User: One tyrosine on a target helix touches several binder side chains at once. The target is a Type I restriction enzyme R protein N-terminal domain-containing protein, and its partner is a 66-residue minibinder.

Target: MKVSKNKAYASEDEMYSDVIAWLKTRLRRSFLKKQIDVVNTSRMLLWRFLESRNYYPYFSDYLTYEIQVDITGVIVGRKDAKLVFVECKLNRITLKDISQLLGYSRVAKPYTSLLISPKGISPSVDHLLNAYRRYDVLEYAEGRSILIGRWDPVRKEVDVATLLPKGRHLFDR

Starting binder: MLRKYKVKHPKSEFVFTLYYDKEKDVFINKDGIIFYPDETLKDGKIVLNGNELIVLSSEETKSELQ

The predicted pose of the binder on its target:
């Protein structure tokens, strides 16, 4: 059955699997001496996830995390645990998508908050961020902004040349 | 040889299990995640991230990782 020939993924679940594999590899490379946990959290609230994996002692306000992001990464150090949010979209990224992730990121203040799509950003988001250079709208904490990038479904990685804000790096660069 | 602890954080009602590895001075949970205590386990006190956990029970296990 040929439903669509032009879609990179038939469902979000197919994209999640590839993104999880990429994120595990990328975090392990960047944080060599730390435990890396990457989970599909698209169907659970973050506070439930933190309880189920026993991370909640590291997040004093965790009961307020009525947050549902597609993928949650945890970088487990000796004295802390850091969150990584990844939100995946099959279609172009809109202002609504940014606003939703921004609200979640302001609450939980993850180490990294990443919003990706194989189709990139909408024209209005492109004008806002690139033409008007309003990167301020992405900031969720001091020195921390949502990172937006195009997902390359063939190479199964984020296309780092497309990252916004410009000049930002994934994880410690 | 691990000692099993049933614990909770004082600010939560959620109870969970940690397994203490005395040789490595670490706690391991059901998912194999390793937690480093703030200080070496002494007198049955478990401290993670500045919080002393409430110990509800403890027991030696026959499970061996050898």

What surrounds that tyrosine?

Advisor: It is target Y56, contacted by binder H9, S12, F14 and F16. Nearby, binder I33 and F35 rest against target Y55. All structures and binding effects here are computational predictions, not experimental measurements. Each variant edits the incumbent, the best binder so far.

User: Binder K8 grazes target Y56, and L48 grazes Y58. K8N with L48F would impair recognition. True?

Advisor: Not true; predicted recognition stays steady, and the start remains the incumbent. N8 has no lasting contact and F48 only brushes target P57 and Y58, suggesting that both are peripheral here.

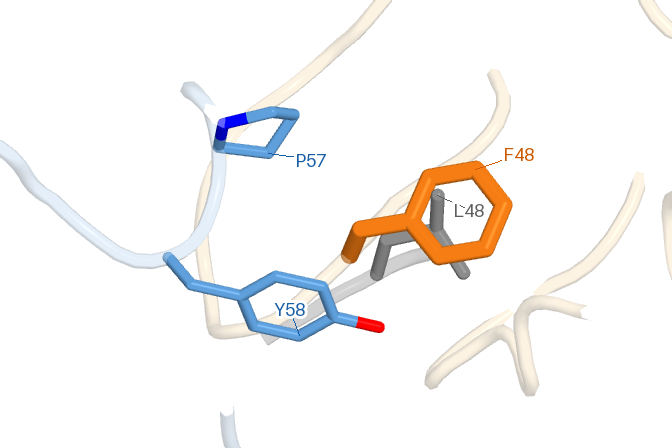
L48F is shown near target P57 and Y58, with the old side chain gray, the new one orange and target residues blue. Here and below, any dashes link polar atoms that lie close in one sampled model; only those that persist from model to model count as bonds in the text.

User: Binder F16 lies against target N54 and Y56, and Y36 against R78. Do F16Q and Y36R, with K8S, strengthen binding?

Advisor: No, predicted binding gets far weaker, with no reliable placement of the binder. Trading two aromatic rings for polar side chains may remove needed packing.

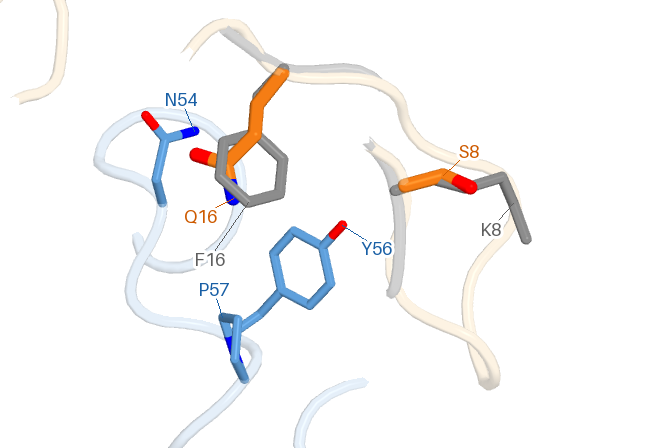
F16Q and K8S are shown with target N54, Y56 and P57.

User: Binder I33 contacts target Y55, while N51 skims P57. What would you expect from I33L with N51H?

Advisor: Expect weaker binding, likely. The binder's position is uncertain, so contacts cannot explain the decline or assign it to either edit.

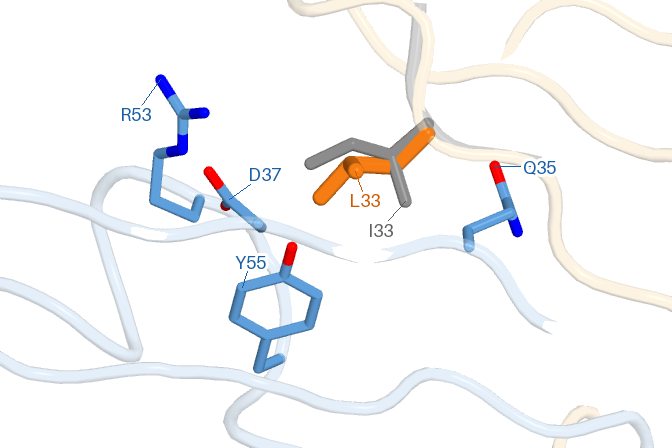
I33L is shown with target Q35, R53 and Y55.

User: Binder K30 hydrogen-bonds to the target S52 backbone, and I34 meets target Q35 through packing and a backbone bond. K30L with I34K would impair recognition. True?

Advisor: True, predicted recognition suffers greatly, and no dependable complex emerges. Losing a polar contact while adding charge to a packing position could be responsible.

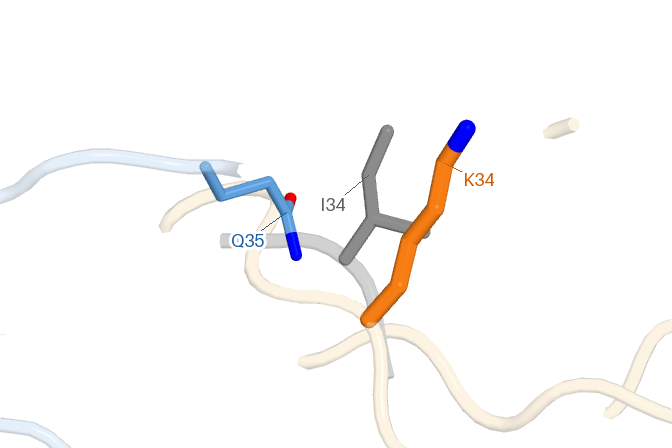
I34K is shown beside target Q35.

User: Binder F16 still rests on target N54 and Y56, and I33 on Y55. Does F16M with I33L strengthen binding?

Advisor: Yes, predicted binding strengthens greatly, and this becomes the incumbent. M16 keeps the old partners and adds target P57, while L33 reaches N54, Y55 and V76. The binder shifts: its H9 moves to target Y62 and L63, and its I34 backbone bonds to Y58. Flexible methionine and leucine, which branches farther from the backbone than isoleucine, may together allow a closer fit.

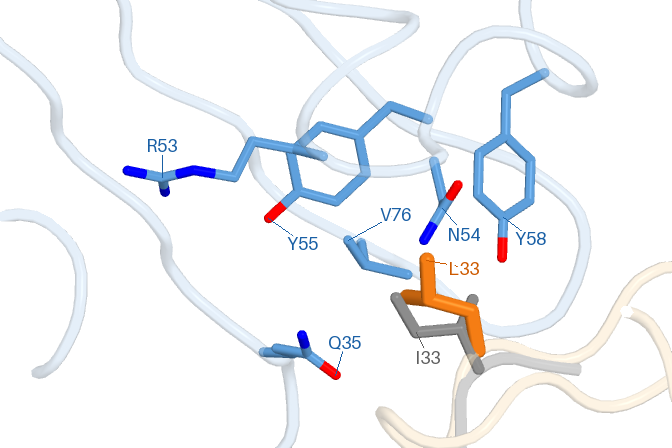
I33L is shown with target N54, Y55, Y58 and V76.

User: Binder F14 now covers target E51, S52 and Y56, and M16 covers N54, Y56 and P57. What would you expect from F14E with M16W?

Advisor: Expect much weaker binding, with no trustworthy bound arrangement. Glutamate may repel target E51, and tryptophan may be too bulky for methionine's place.

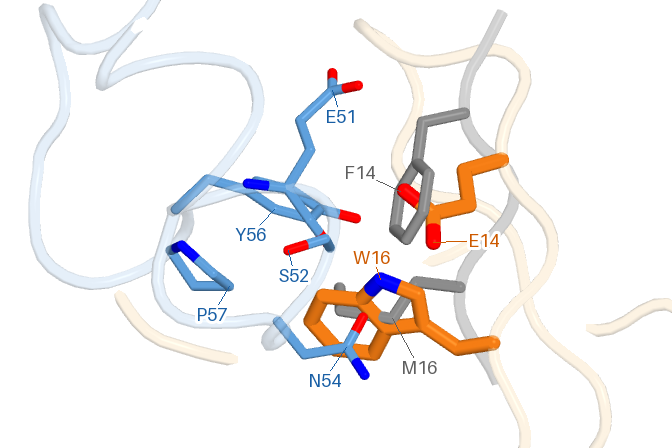
M16W and F14E are shown with target E51, N54, Y56 and P57.

User: Binder F14 sits against target E51, S52 and Y56, D31 grazes Q35 and N54, and N51 skims the stretch from Y56 to Y62. F14H, D31Q and N51H would impair recognition. True?

Advisor: Not true; predicted recognition improves, and all three carry forward. H14 hydrogen-bonds to target N54 and the E51 backbone, and Q31 to N54 and the R53 backbone. H51 bonds to the target backbone at Y56 and F59 while nestling against P57, S60 and Y62. These side chains plausibly satisfy exposed polar groups, though no single edit can take the credit.

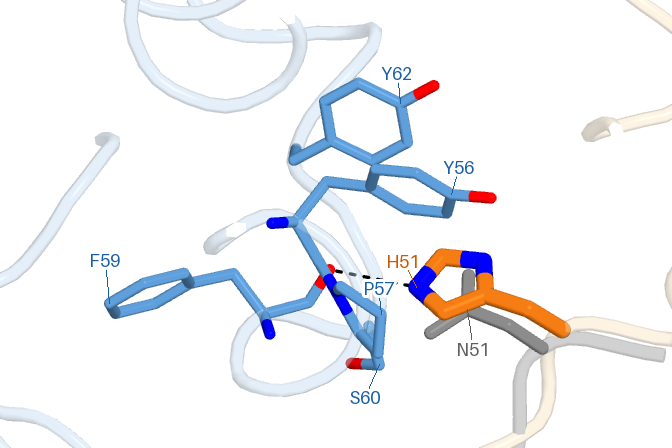
N51H is shown with target Y56, P57, F59, S60 and Y62.

User: Binder N49 bonds to the target backbone at P57 and Y58, while L53 leans on Y56 and K8 brushes it. Do K8R, N49R and L53M strengthen binding?

Advisor: No, modelled binding gets far weaker. R49 bonds to the target backbone at Y58 and K79, M53 only skims Y56, and R8 has no stable partner. Binder H51 also loses its packing against P57, so the long arginine may displace this loop.

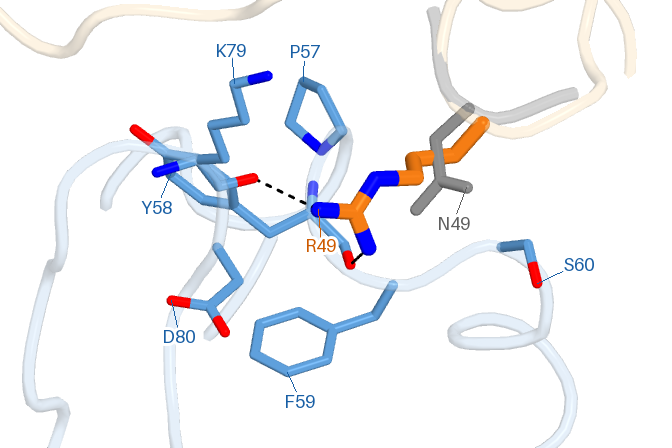
N49R is shown with target P57, Y58, S60 and K79.

User: Binder K11, Y36 and L53 rest on target L63, K79 and Y56, respectively. What would you expect from K11R, Y36N and L53I?

Advisor: Expect far weaker binding, likely. All three replacements make only glancing contact, and binder H51 loses its bond to target F59. The loosened packing probably adds up.

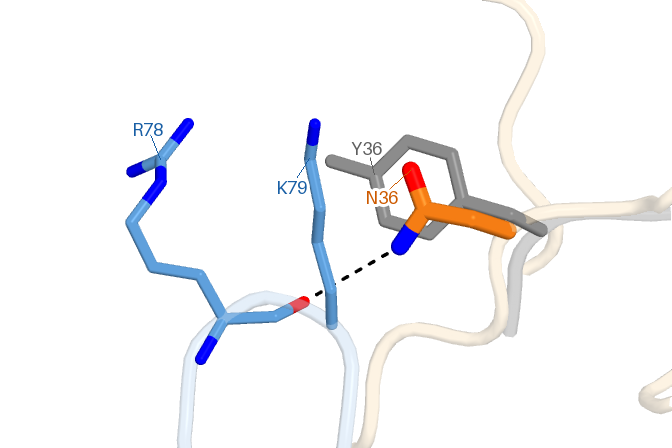
Y36N is shown with target R78 and K79.

User: Binder L33 contacts target N54, Y55 and V76, and F35 contacts P57 and Y58. L33P with F35Y would impair recognition. True?

Advisor: True, predicted recognition falls sharply. Y35 gains a bond to the target N54 backbone, but P33 retains only Y55, and binder Q31 loses its hydrogen bonds. Proline, lacking a backbone NH, may distort the strand.

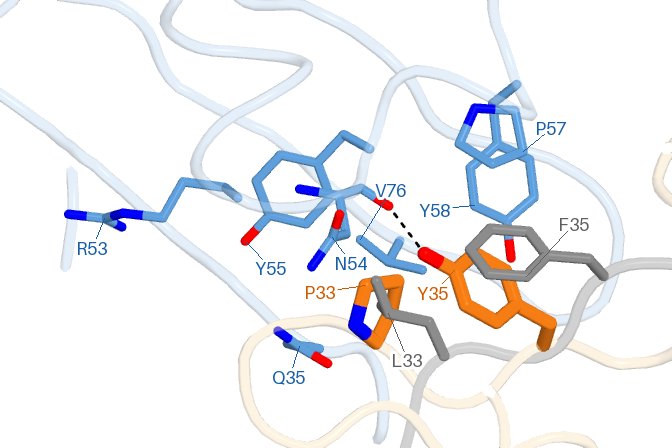
L33P and F35Y are shown with target N54, Y55, Y58 and V76.

User: Binder K8 grazes target Y56, L33 spans N54, Y55 and V76, and Y36 meets K79. Do K8S, L33V and Y36F strengthen binding?

Advisor: No, computed binding gets far weaker, without a settled placement. Valine may be too short to span leucine's patch, though the other edits could contribute.

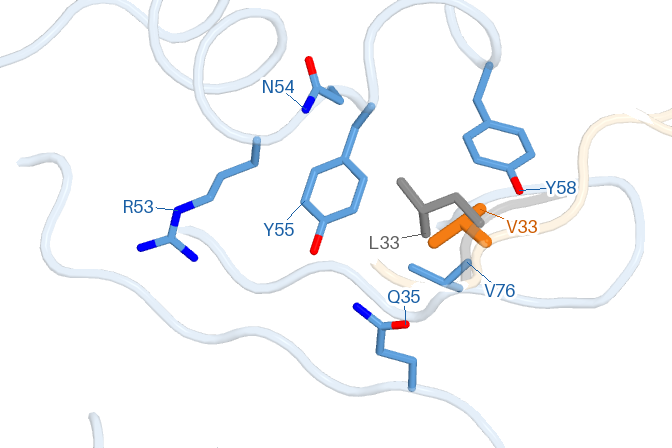
L33V is shown with target N54, Y55 and V76.

User: Binder H9 touches target Y56, Y62 and L63. What would you expect from H9F, again with L33V?

Advisor: Expect much weaker binding, and again no reliable complex. The repeat casts suspicion on valine, but replacing histidine with a larger, nonpolar ring may also hurt.

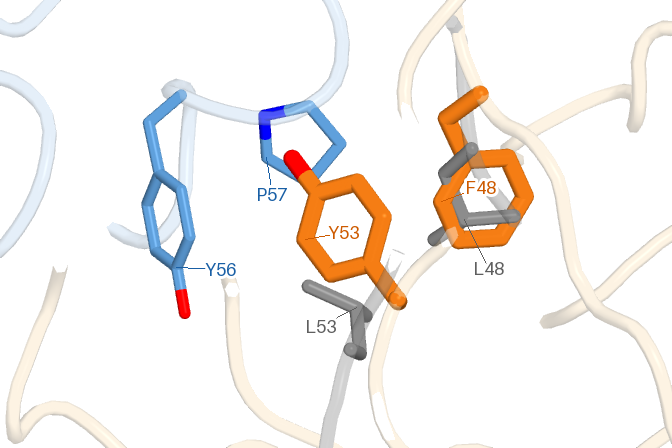
L53Y and L48F are shown with target Y56 and P57.

User: Binder Y36, L48 and L53 lie against target K79, P57 and Y56, respectively. Y36K, L48F and L53Y would impair recognition. True?

Advisor: True, predicted recognition is impaired. F48 keeps target P57 and Y53 covers Y56 and P57, but K36 hardly reaches K79, perhaps through charge repulsion. The added rings may also crowd binder H51, which loses its P57 packing and F59 bond. In sequence, this variant comes just before H9F with L33V; both are compared with the same incumbent.

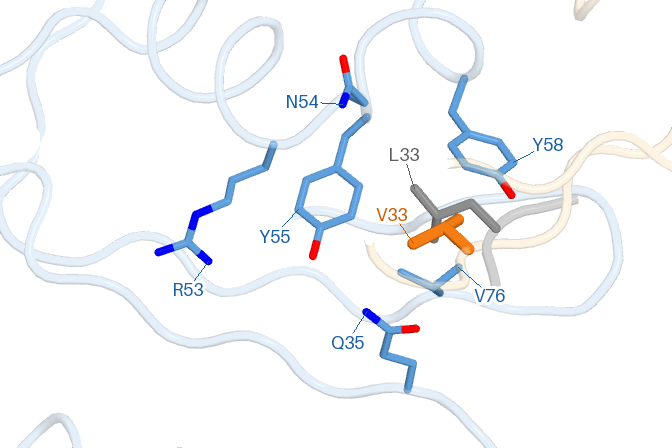
L33V, from the variant with H9F, is shown with target N54, Y55 and V76.

User: Binder Y36 meets target K79, L48 meets P57, and N49 bonds to the P57 and Y58 backbone. Do Y36F, L48M and N49Q strengthen binding?

Advisor: No, predicted binding gets far weaker, leaving the new contacts uncertain. Glutamine keeps asparagine's amide, but its extra carbon may spoil the hydrogen-bond geometry.

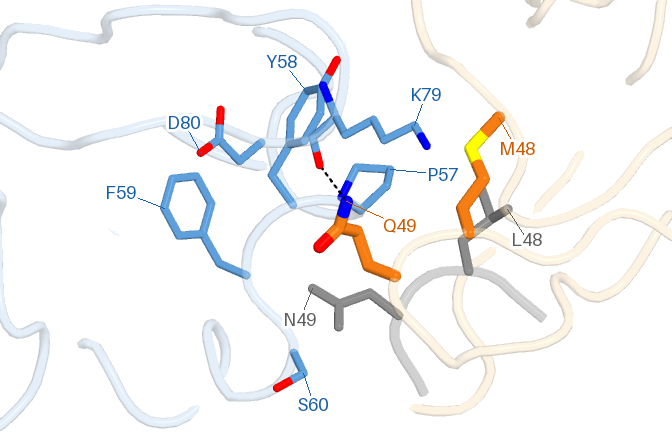
N49Q and L48M are shown with target P57, Y58 and S60.

User: Binder M16 covers target N54, Y56 and P57, Q31 bonds to R53 and N54, and the I34 backbone bonds to Y58. What would you expect from M16F, Q31K and I34L?

Advisor: Expect far weaker binding, with no convincing bound position. Phenylalanine may not suit the shifted interface, and lysine cannot accept hydrogen bonds as glutamine can.

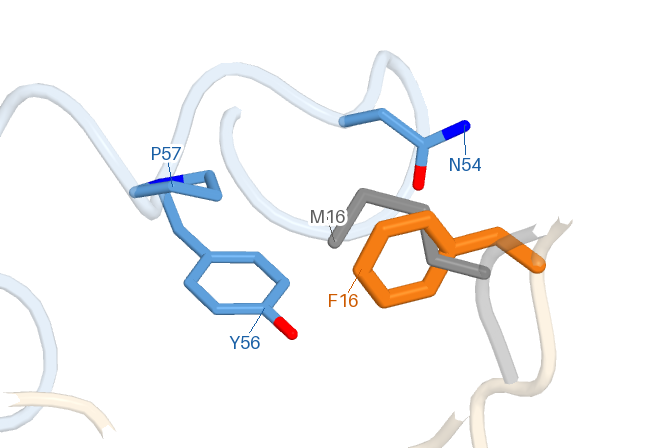
M16F is shown with target N54, Y56 and P57.

User: Binder H14 bonds to target E51 and N54, and F35 rests on P57 and Y58. H14V with F35Y would impair recognition. True?

Advisor: True, modelled recognition is greatly impaired. V14 touches target E51 without histidine's hydrogen bonds, and binder Q31 loses its bond to R53. Y35 again bonds to the target N54 backbone, which apparently cannot make up for the disrupted network.

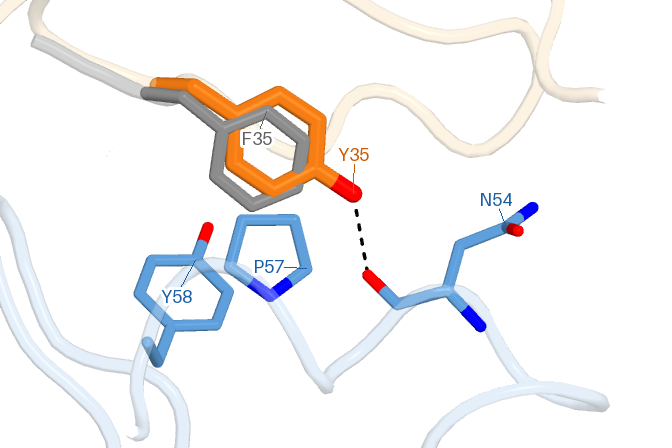
F35Y is shown with target N54, P57 and Y58.

User: Binder L33 spans target N54, Y55 and V76, I34 bonds to Y58, and N49 to P57 and Y58. Do L33M, I34T and N49T strengthen binding?

Advisor: No, predicted binding gets weaker. T34 adds a bond to the target R78 backbone, but M33 trades N54 and V76 for Y58, and T49 loses the Y58 bond. Binder Q31 also lets go of R53 and N54, so central losses seem to outweigh gains at the edge.

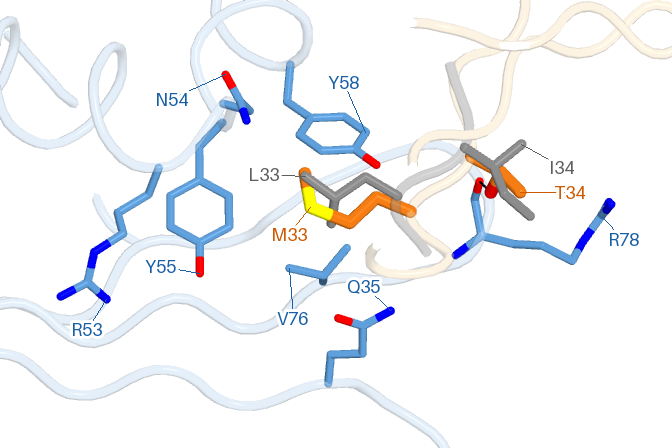
L33M and I34T are shown with target Y55, Y58, V76 and R78.

User: Binder M16, F35 and N49 all engage target P57 and its neighbors. What would you expect from M16A, F35L and N49S?

Advisor: Expect much weaker binding, with no well-defined complex. Shrinking all three side chains probably removes too much central contact.

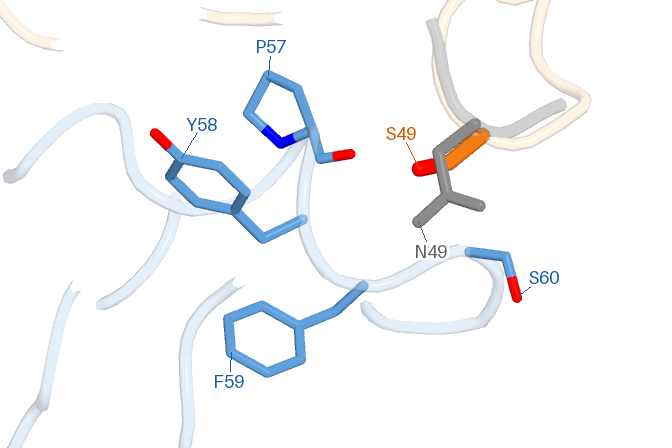
N49S is shown with target P57, Y58, F59 and S60.

User: Which design comes out best?

Advisor: The incumbent carrying F14H, F16M, D31Q, I33L and N51H, whose modelled interface is confident and whose predicted binding is far better than the start's.

Final binder: MLRKYKVKHPKSEHVMTLYYDKEKDVFINKQGLIFYPDETLKDGKIVLNGHELIVLSSEETKSELQ

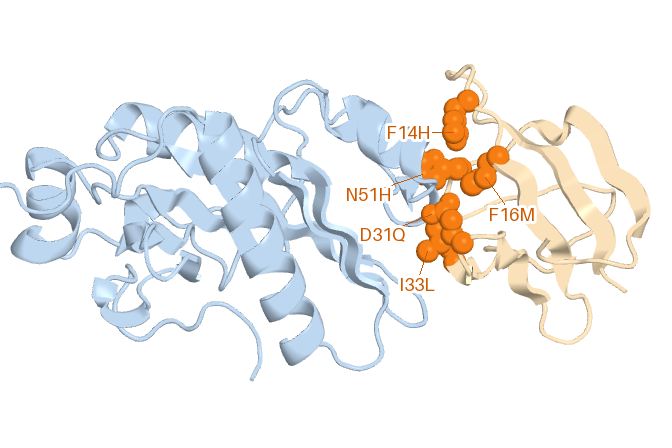
The whole complex shows the target in pale blue and the binder in pale orange, with changed side chains as orange spheres.

User: What does this target want from a binder?

Advisor: The predictions favor fitted hydrophobic packing over target N54 through Y58, supplied by binder M16, L33 and F35. Around that, they favor polar side chains of suitable reach: binder H14 and Q31 bonding to target N54 and nearby backbone, and N49 and H51 bonding to the target backbone from Y56 to F59. Binder H9, Y36 and L53 add packing at the rim.

Context matters, since I33L and N51H lose as a pair on the starting binder, yet both belong to the final one. Because edits come in groups, the warnings are inferences. The predictions disfavor valine or proline at binder position 33, very large or very small residues at 16, negative charge near target E51, and replacing binder N49 with anything longer or shorter.